Fitting a nanobody to a DUF2384 domain protein

The site on this DUF2384 domain-containing protein from Microbacteriaceae poses a problem of mixed chemistry. Its helices present aromatic and aliphatic side chains interspersed with charged and polar ones, and a short strand offers backbone groups for hydrogen bonding. A binder has to cover the greasy surface while accommodating the polar groups around it. Every structure and every effect on binding described here comes from computation, not measurement.

The target sequence is: MAAIVAKDVRTVERWLAQKNLSVGMNAERILRDTFQIYEILAENDSDHTVRAWFLGMNPALGDRAPIELLVEGRARAVVAAARSFADA

The starting nanobody sequence is: EVQLVESGGGLVQAGGSLRLSCAASGSILNFLFIGWYRQAPGKQRVVVASIIGPGHIEYSNSVKGRFTISRDNAKNTVYLQMNSLKPEDTAVYYCWLLLSPRSDYWGQGTQVTVSS

Here is the predicted structure of the unmutated complex.
């Protein structure tokens, strides 16, 4: 489990390098958090459902969209909400 | 598959303005990241401006205050308004659309040339 999670965290770095992209430090952080949480959710839900989850109002997050909190650096709260959603 | 077509580039004198458009084919209603990137000759492609999620906008320091990113979801089009252009803004400008970690798309690019 830890090795799988570590590999998933490194996916964004590999993906950016493969695309020869340079992004700002803030955008890179948001991408890393988004991809990590995306992989948690994608184990049990379709790509369409996971995208909608990131963009939709979430009662567990004070009726804010998870992506809004990721922009603010609130990844820990979003990870908790994602794990709760995946376990439901 | 989504195809992206950039337009609006051209030759402009320093201090001038251009508006770039990136028209997307198909439906792209719920994307996670939208960005404009540029690549100057011999350099790597770097971010200029982005929209993250429903509307969080970020700019590189080199364009902040001069460039404005926007979008029209009904037309599936992303815009970059470029004001107070400088010779260092000369580059091929690309749009990038990230629907998910598994689906991203690039346009072919549009050339912007700013003469002194």
């Amino acid at each position: 489990m830890a090795a799988i999670v570590a590999k998933d965290v490194r996916t964004v770095e590999r993906w950016l390098a493969q695309k020869n992209l340079s992004v700002g430090m803030n955008a890179e952080r948001i991408l890393r958090d988004t991809f990590q949480i995306y992989e948690i959710l994608a184990e049990n839900d379709s790509d369409h459902t996971v995208r909608a989850w990131f963009l939709g109002m979430n009662p567990a997050l004070g009726d804010r969209a998870p992506i809004e909190l990721l922009v603010e650096g609130r990844a820990r709260a979003v990870v908790a909400a994602a794990r709760s959603f995946a376990d439901a | 598959e989504v195809q992206l077509v950039e337009s609006g580039g051209g030759l402009v004198q320093a201090g001038g303005s251009l508006r770039l458009s990136c028209a997307a084919s198909g439906s792209i209603l719920n994307f996670l990241f939208i960005g404009w990137y540029r690549q100057a000759p011999g350099k790597q492609r770097v971010v200029v401006a982005s929209i993250i999620g429903p509307g969080h906008i970020e700019y590189s320091n080199s364009v902040k205050g001069r460039f404005t990113i926007s979008r029209d979801n009904a037309k599936n089009t992303v815009y970059l308004q470029m004001n107070s252009l400088k010779p260092e803004d000369t580059a091929v400008y690309y749009c990038w659309l990230l629907l998910s970690p598994r689906s991203d798309y690039w346009g072919q690019g549009t050339q912007v040339t700013v003469s002194s």

Residues are numbered sequentially along each chain, without an antibody numbering scheme. In the starting model, the binder's CDR1 and CDR2 lie against hydrophobic helix surfaces, CDR3 reaches aromatic and charged residues, and framework residues R45 and V47 hydrogen-bond through their backbone to the target's S22. Each round alters the best design so far and is compared with it.

Round 1 makes the CDR1 swaps N30S and I34V, and predicted binding is essentially unchanged. The binder's N30 only grazes the target's R51 and L55, serine still grazes L55, and neither residue at position 34 has a steady contact. Nearby F33 loses its packing against the target's I30 and L31, with no evident net cost. The starting design stays.

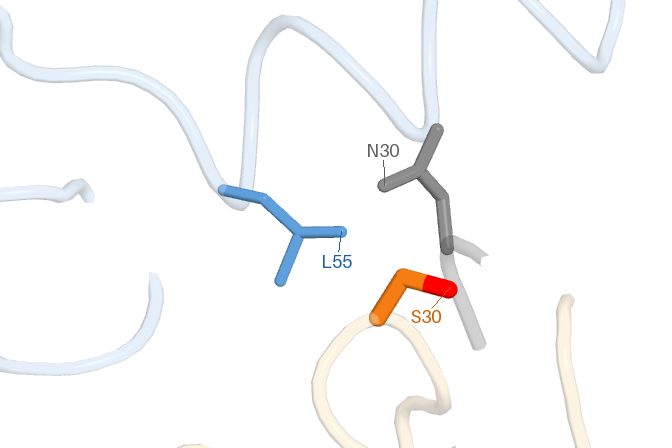
N30S is shown near the target's L55, with the old side chain in gray, the new one in orange and the target in blue. Only one of the repeated predictions is pictured each time, with dashes for its possible hydrogen bonds; the text goes by what most predictions agree on, which may be fewer bonds.

Round 2 combines F31Y in CDR1, I52R in CDR2 and D104T in CDR3. Predicted affinity is far lower, and the complex cannot be modelled reliably. The binder's F31 has no steady contact, but I52 sits against the target's I30, I67 and V71, an unwelcoming place for a charge, and D104 forms a salt bridge with K19 that threonine cannot make. Either loss could be responsible.

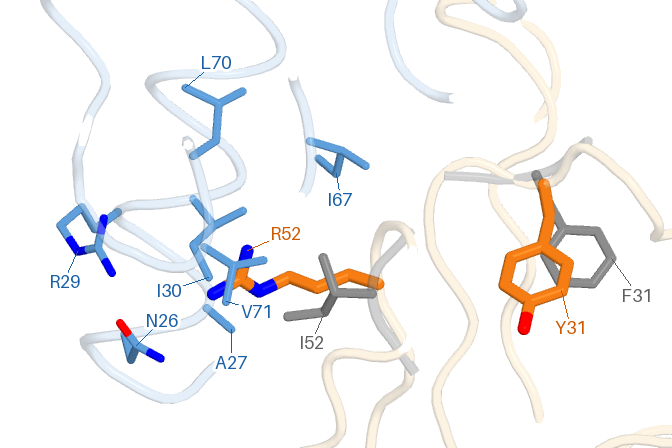
I52R and F31Y are overlaid on the earlier design's pose, with the target's N26, I30, I67 and V71 among the residues drawn.

In round 3, the single CDR1 swap L32N is predicted to diminish binding severely, leaving no trustworthy docked structure. Leucine here rests against the target's F54 and L55. Asparagine is similar in size, but its amide needs hydrogen-bond partners that those side chains cannot supply, so the position probably depends on hydrophobic character.

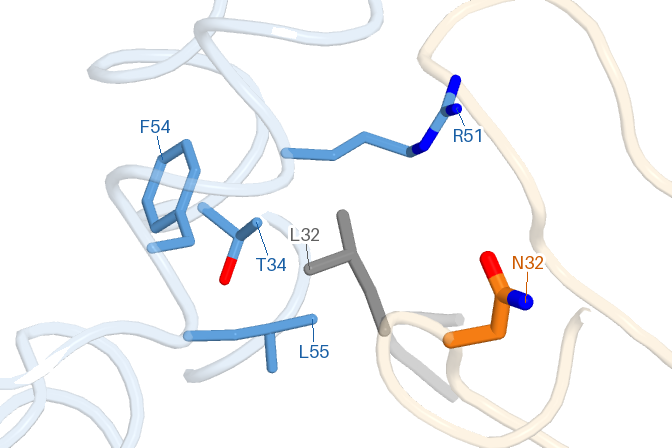
L32N is overlaid on the earlier design's pose beside the target's T34, R51, F54 and L55.

Round 4 tries F31V and F33H, both in CDR1. Predicted binding is greatly reduced, and the model finds no dependable arrangement. Of the two original residues, only F33 has steady contacts, with the target's I30 and L31. A polar histidine ring may suit that surface poorly, although F31V could also disturb the loop.

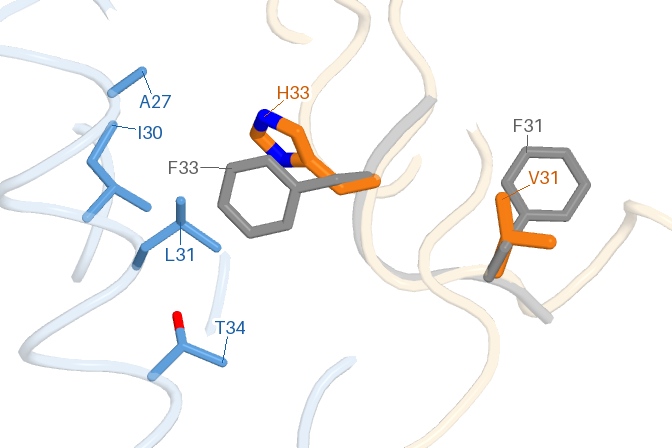
F33H and F31V are overlaid on the earlier design's pose near the target's A27, I30, L31 and T34.

Round 5 brings G53L in CDR2 together with L98Q and R102K in CDR3, and predicted affinity is lower. The binder's L98 touches both W15 and F35 of the target, whereas glutamine keeps only F35. Lysine retains the charge of R102 but not its salt bridge to the target's E39, and position 53 remains marginal. The backbone bond from the binder's R45 to S22 also disappears, so the cost may have several sources.

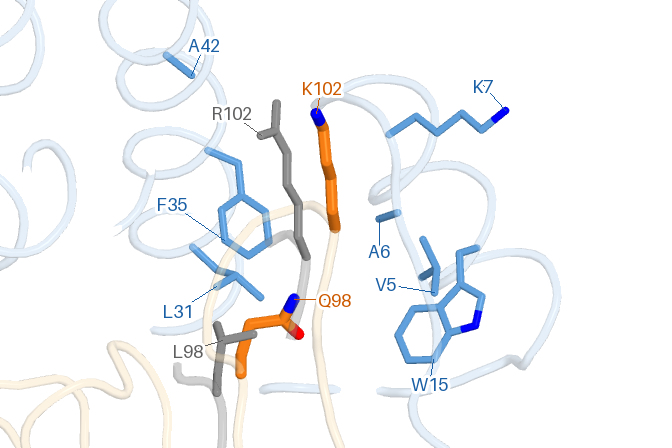
R102K and L98Q are shown with target residues including K7, W15, L31 and F35.

Round 6 pairs I52V in CDR2 with L98I in CDR3, which is predicted to boost binding. The smaller valine keeps the target's I67 and V71 but lets go of I30, while isoleucine holds both W15 and F35. Elsewhere, the binder's L32 reaches Y38 and its R45 bonds to the backbone of K19, though some other packing is lost. These hydrophobic substitutions may let the nanobody settle differently, but their contributions cannot be separated. Both are carried forward.

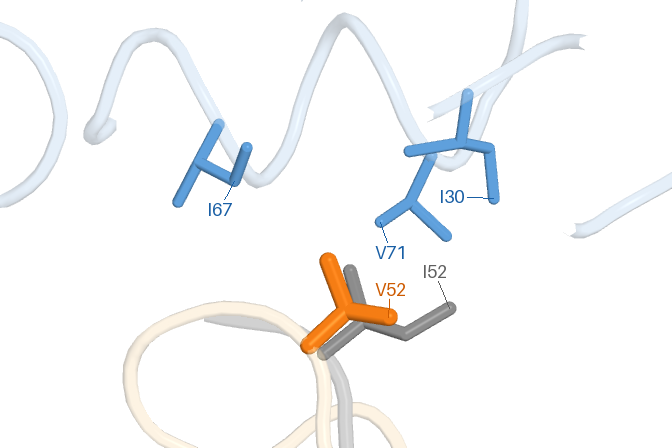
I52V is shown against the target's I30, I67 and V71.

With L29S in round 7, predicted binding stays about the same. This CDR1 position only brushes the target's L55, whether it holds leucine or serine. A hydrophobic side chain apparently contributes little when so loosely engaged. The swap is not adopted.

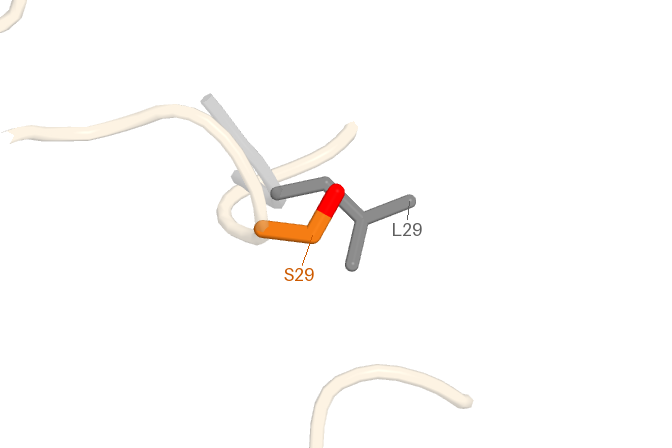
L29S is shown with no target residue close enough to be drawn.

Round 8 tests D104P in CDR3, and predicted binding is reduced. Aspartate lies against the target's W15 and pairs with K19. Proline keeps the W15 contact but has no charge for the salt bridge, and the binder's W96 also loses W15. The missing ion pair is a likely cause, possibly compounded by proline's constraint on the backbone.

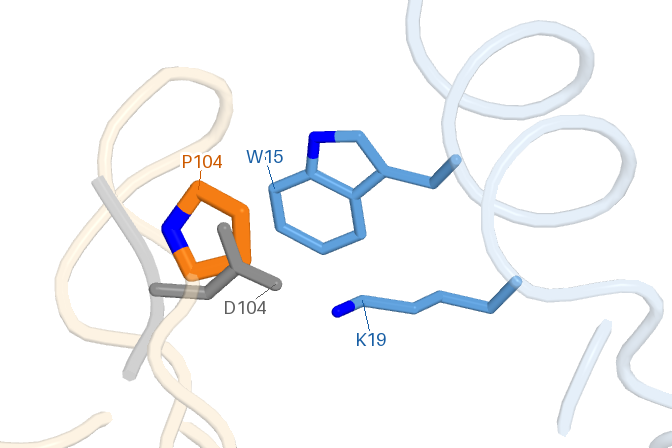
D104P is shown beside the target's W15 and K19.

The swap in round 9 is I98F in CDR3, which gives a lower predicted affinity. Phenylalanine keeps isoleucine's contacts with the target's W15 and F35 and adds L31. However, the binder's L32 leaves Y38, and its R45 loses contact with K19 and N20. The larger ring may shift the nanobody, so that extra local packing comes at the expense of the wider fit.

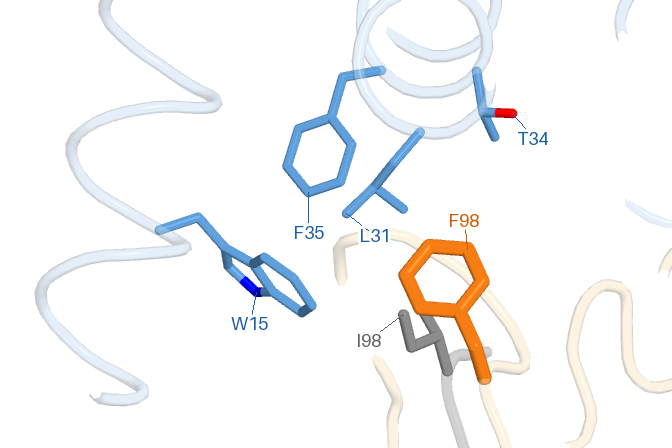
I98F is shown among the target's W15, L31, T34 and F35.

Round 10 combines F33H in CDR1 with E58S in CDR2. Predicted binding is sharply reduced, with no reliable model of the complex. The binder's F33 touches the target's L31, and its E58 hydrogen-bonds to N26, which a short serine may not reach. Histidine at 33 has now appeared in two large losses, though never alone.

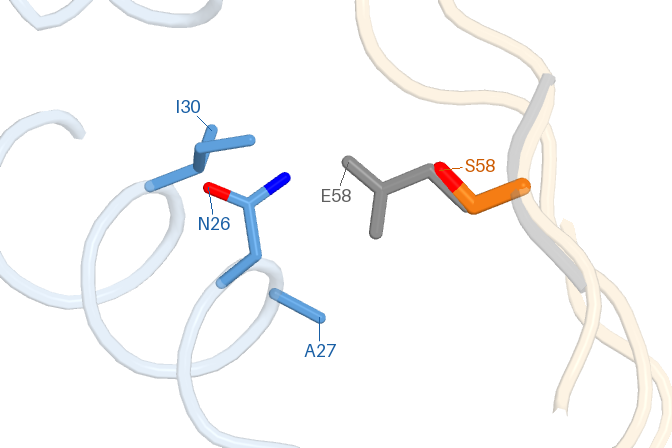
E58S is overlaid on the earlier design's pose near the target's N26, A27 and I30.

H56D, the CDR2 swap of round 11, is predicted to diminish binding. Like histidine, aspartate contacts the target's V71, and it adds a hydrogen bond to N26. Other CDR2 residues gain contacts too, but the binder's L32 comes away from the target's F54 and L55. Given round 3, that hydrophobic contact may be worth more than the gains.

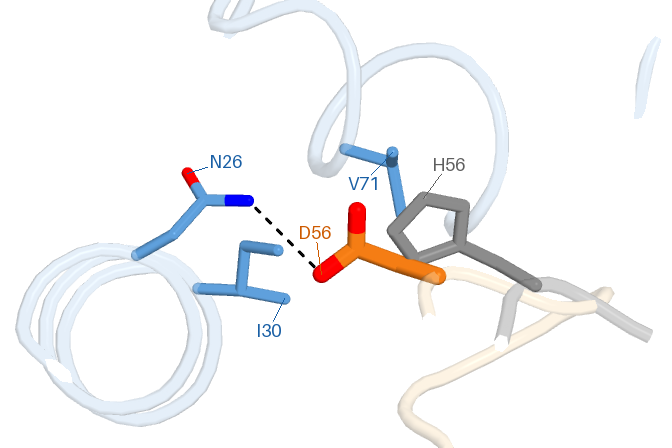
H56D is shown with the target's N26, I30 and V71.

Round 12 introduces F33L in CDR1 and W96F in CDR3, and predicted affinity is lower. Leucine gives up the binder's contact with the target's L31 and only skims V23. At position 96, tryptophan spans the target's W15 and L21, while phenylalanine reaches only L21. Both swaps remain hydrophobic, which suggests that size and shape matter at one or both positions.

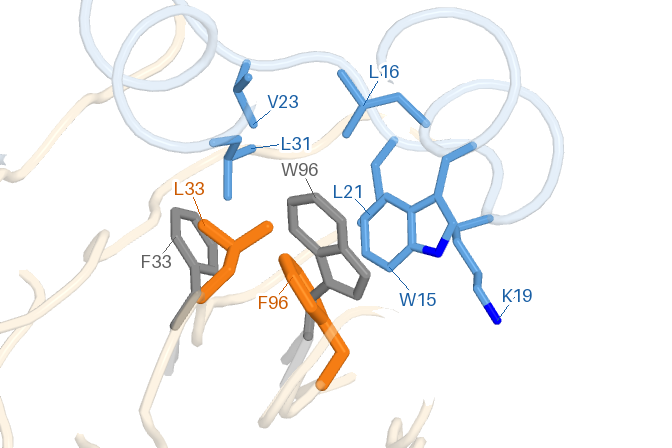
W96F and F33L are shown with target residues including W15, L21, V23 and L31.

In round 13, R102F in CDR3 leaves predicted binding reduced. Arginine's salt bridge to the target's E39 gives way to a glancing contact between phenylalanine and Y38. With no other contacts changing, this is fairly direct evidence that the charge pair is useful.

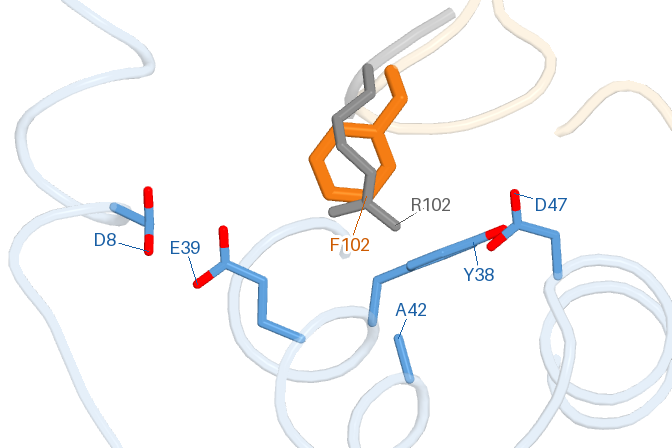
R102F is shown near the target's Y38, E39, A42 and D47.

Round 14 makes the CDR3 swap L99N, and predicted binding is improved. Both side chains lie against the target's R51, but a polar amide may be a better neighbor for arginine, even though no new hydrogen bond appears. The binder's L32 now touches R51 too, and its F33 gains I30 and T34, suggesting that CDR1 seats more closely. This becomes the best design so far.

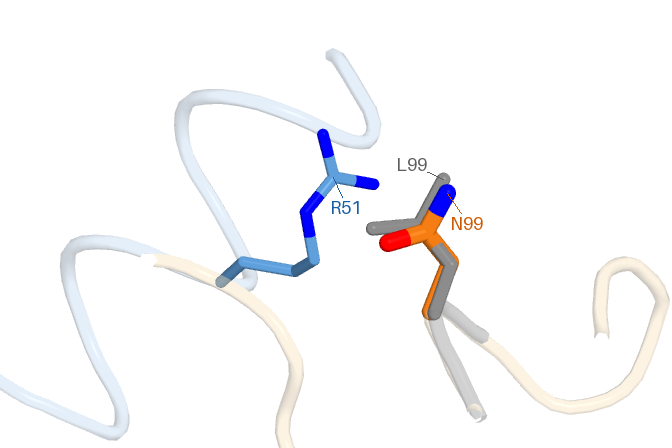
L99N is shown beside the target's R51.

Round 15 joins L29S in CDR1 with V52I and G55S in CDR2. Predicted affinity is higher, and all three are kept. The restored isoleucine retains the target's I67 and trades V71 for A27 and I30, while the binder's W96 gains V23. Its S29 stays peripheral and S55 has no steady contact. Fuller packing at position 52 is a plausible explanation, but an effect of the serines on loop shape cannot be excluded.

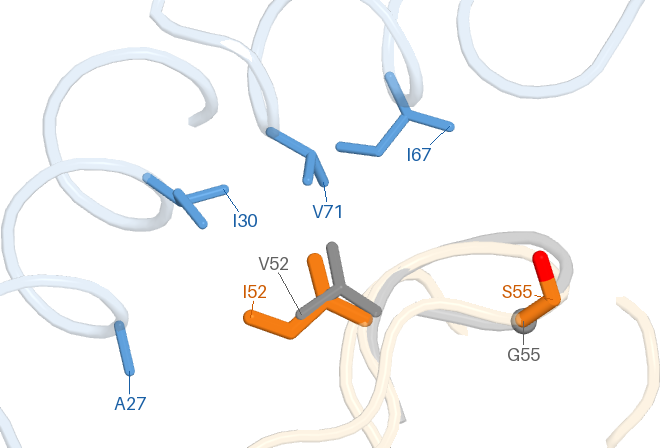
V52I and G55S are shown with the target's A27, I30, I67 and V71.

Round 16 tests F33M in CDR1, with no appreciable change in predicted binding. Phenylalanine touches the target's I30, L31 and T34, and methionine keeps only L31. New contacts from the binder's P54 to E68 and from its W106 to K19 may compensate. An aromatic ring thus seems dispensable here, although F33 is retained.

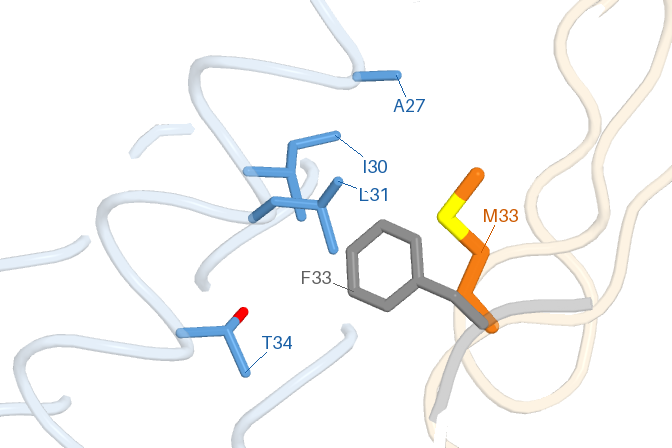
F33M is shown beside the target's A27, I30, L31 and T34.

Together, G53D in CDR2 and R102M in CDR3 make up round 17 and are predicted to diminish binding greatly. No credible bound structure emerges. Methionine cannot replace the salt bridge to the target's E39, and aspartate puts a charge where glycine lies close to the target's hydrophobic L55 and I67. The two effects may add up.

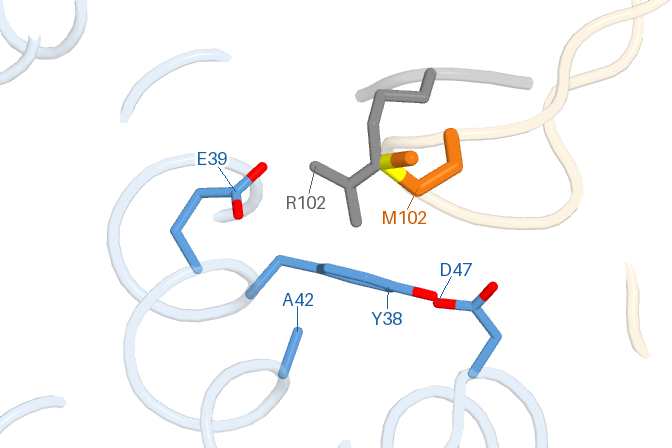
R102M is overlaid on the earlier design's pose near the target's Y38, E39, A42 and D47.

Round 18 combines I52L in CDR2 with S100K and P101E in CDR3. Predicted affinity is much lower, and the binder's placement becomes uncertain. Leucine changes the branching of a side chain fitted against the target's A27, I30 and I67. The binder's S100 and P101 lie against Y38, with proline also touching F35, so the other swaps bring long charged groups to an aromatic surface and remove a backbone constraint. No single swap can be blamed.

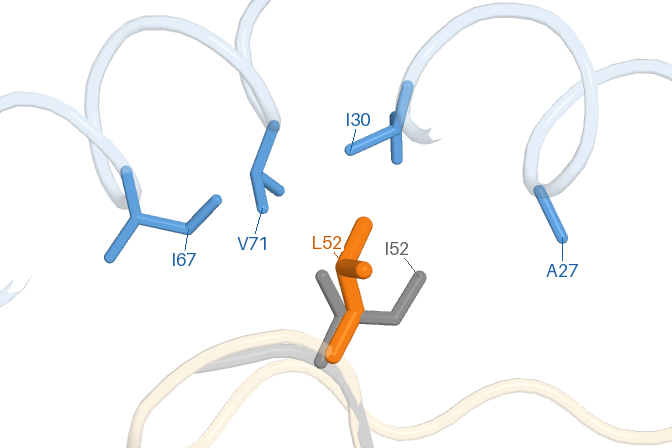
I52L is overlaid on the earlier design's pose among the target's A27, I30, I67 and V71.

The best design overall comes from round 15. It differs from the start by L29S, G55S, L98I and L99N, with position 52 back at isoleucine. Its predicted binding is greatly improved over the start, and its interface is modelled with confidence.

Its sequence is: EVQLVESGGGLVQAGGSLRLSCAASGSISNFLFIGWYRQAPGKQRVVVASIIGPSHIEYSNSVKGRFTISRDNAKNTVYLQMNSLKPEDTAVYYCWLINSPRSDYWGQGTQVTVSS

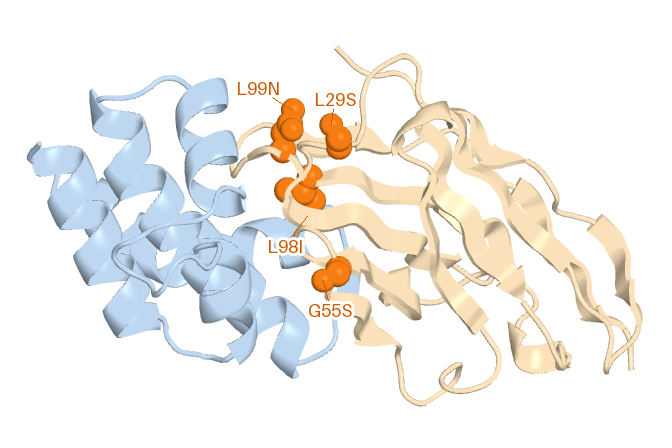
The final complex is shown with the target in pale blue, the binder in pale orange and the side chains that differ from the start as orange spheres.

For this target, the predictions favor well-fitted hydrophobic side chains on the binder. These include L32 against the target's F54 and L55, phenylalanine or methionine at 33 against L31, and isoleucine or valine at 52 near I67. In CDR3, the favored design places W96 across W15, L21 and V23, a medium-sized aliphatic residue at 98 between W15 and F35, and S100 and P101 against Y38.

Around that packing, the predictions favor the binder's R102 opposite the target's E39, D104 opposite K19, and asparagine over leucine at 99 beside R51. The best model also keeps H56 against V71, the hydrogen bond from E58 to N26, and backbone bonds from framework residues R45 and V47 to S22. Binder positions 29, 30 and 34 appear more forgiving. The changes to avoid, by these predictions, are polar or charged groups on the hydrophobic patches, loss of either salt bridge, and swaps such as I98F or H56D that gain a local contact while loosening the interface elsewhere.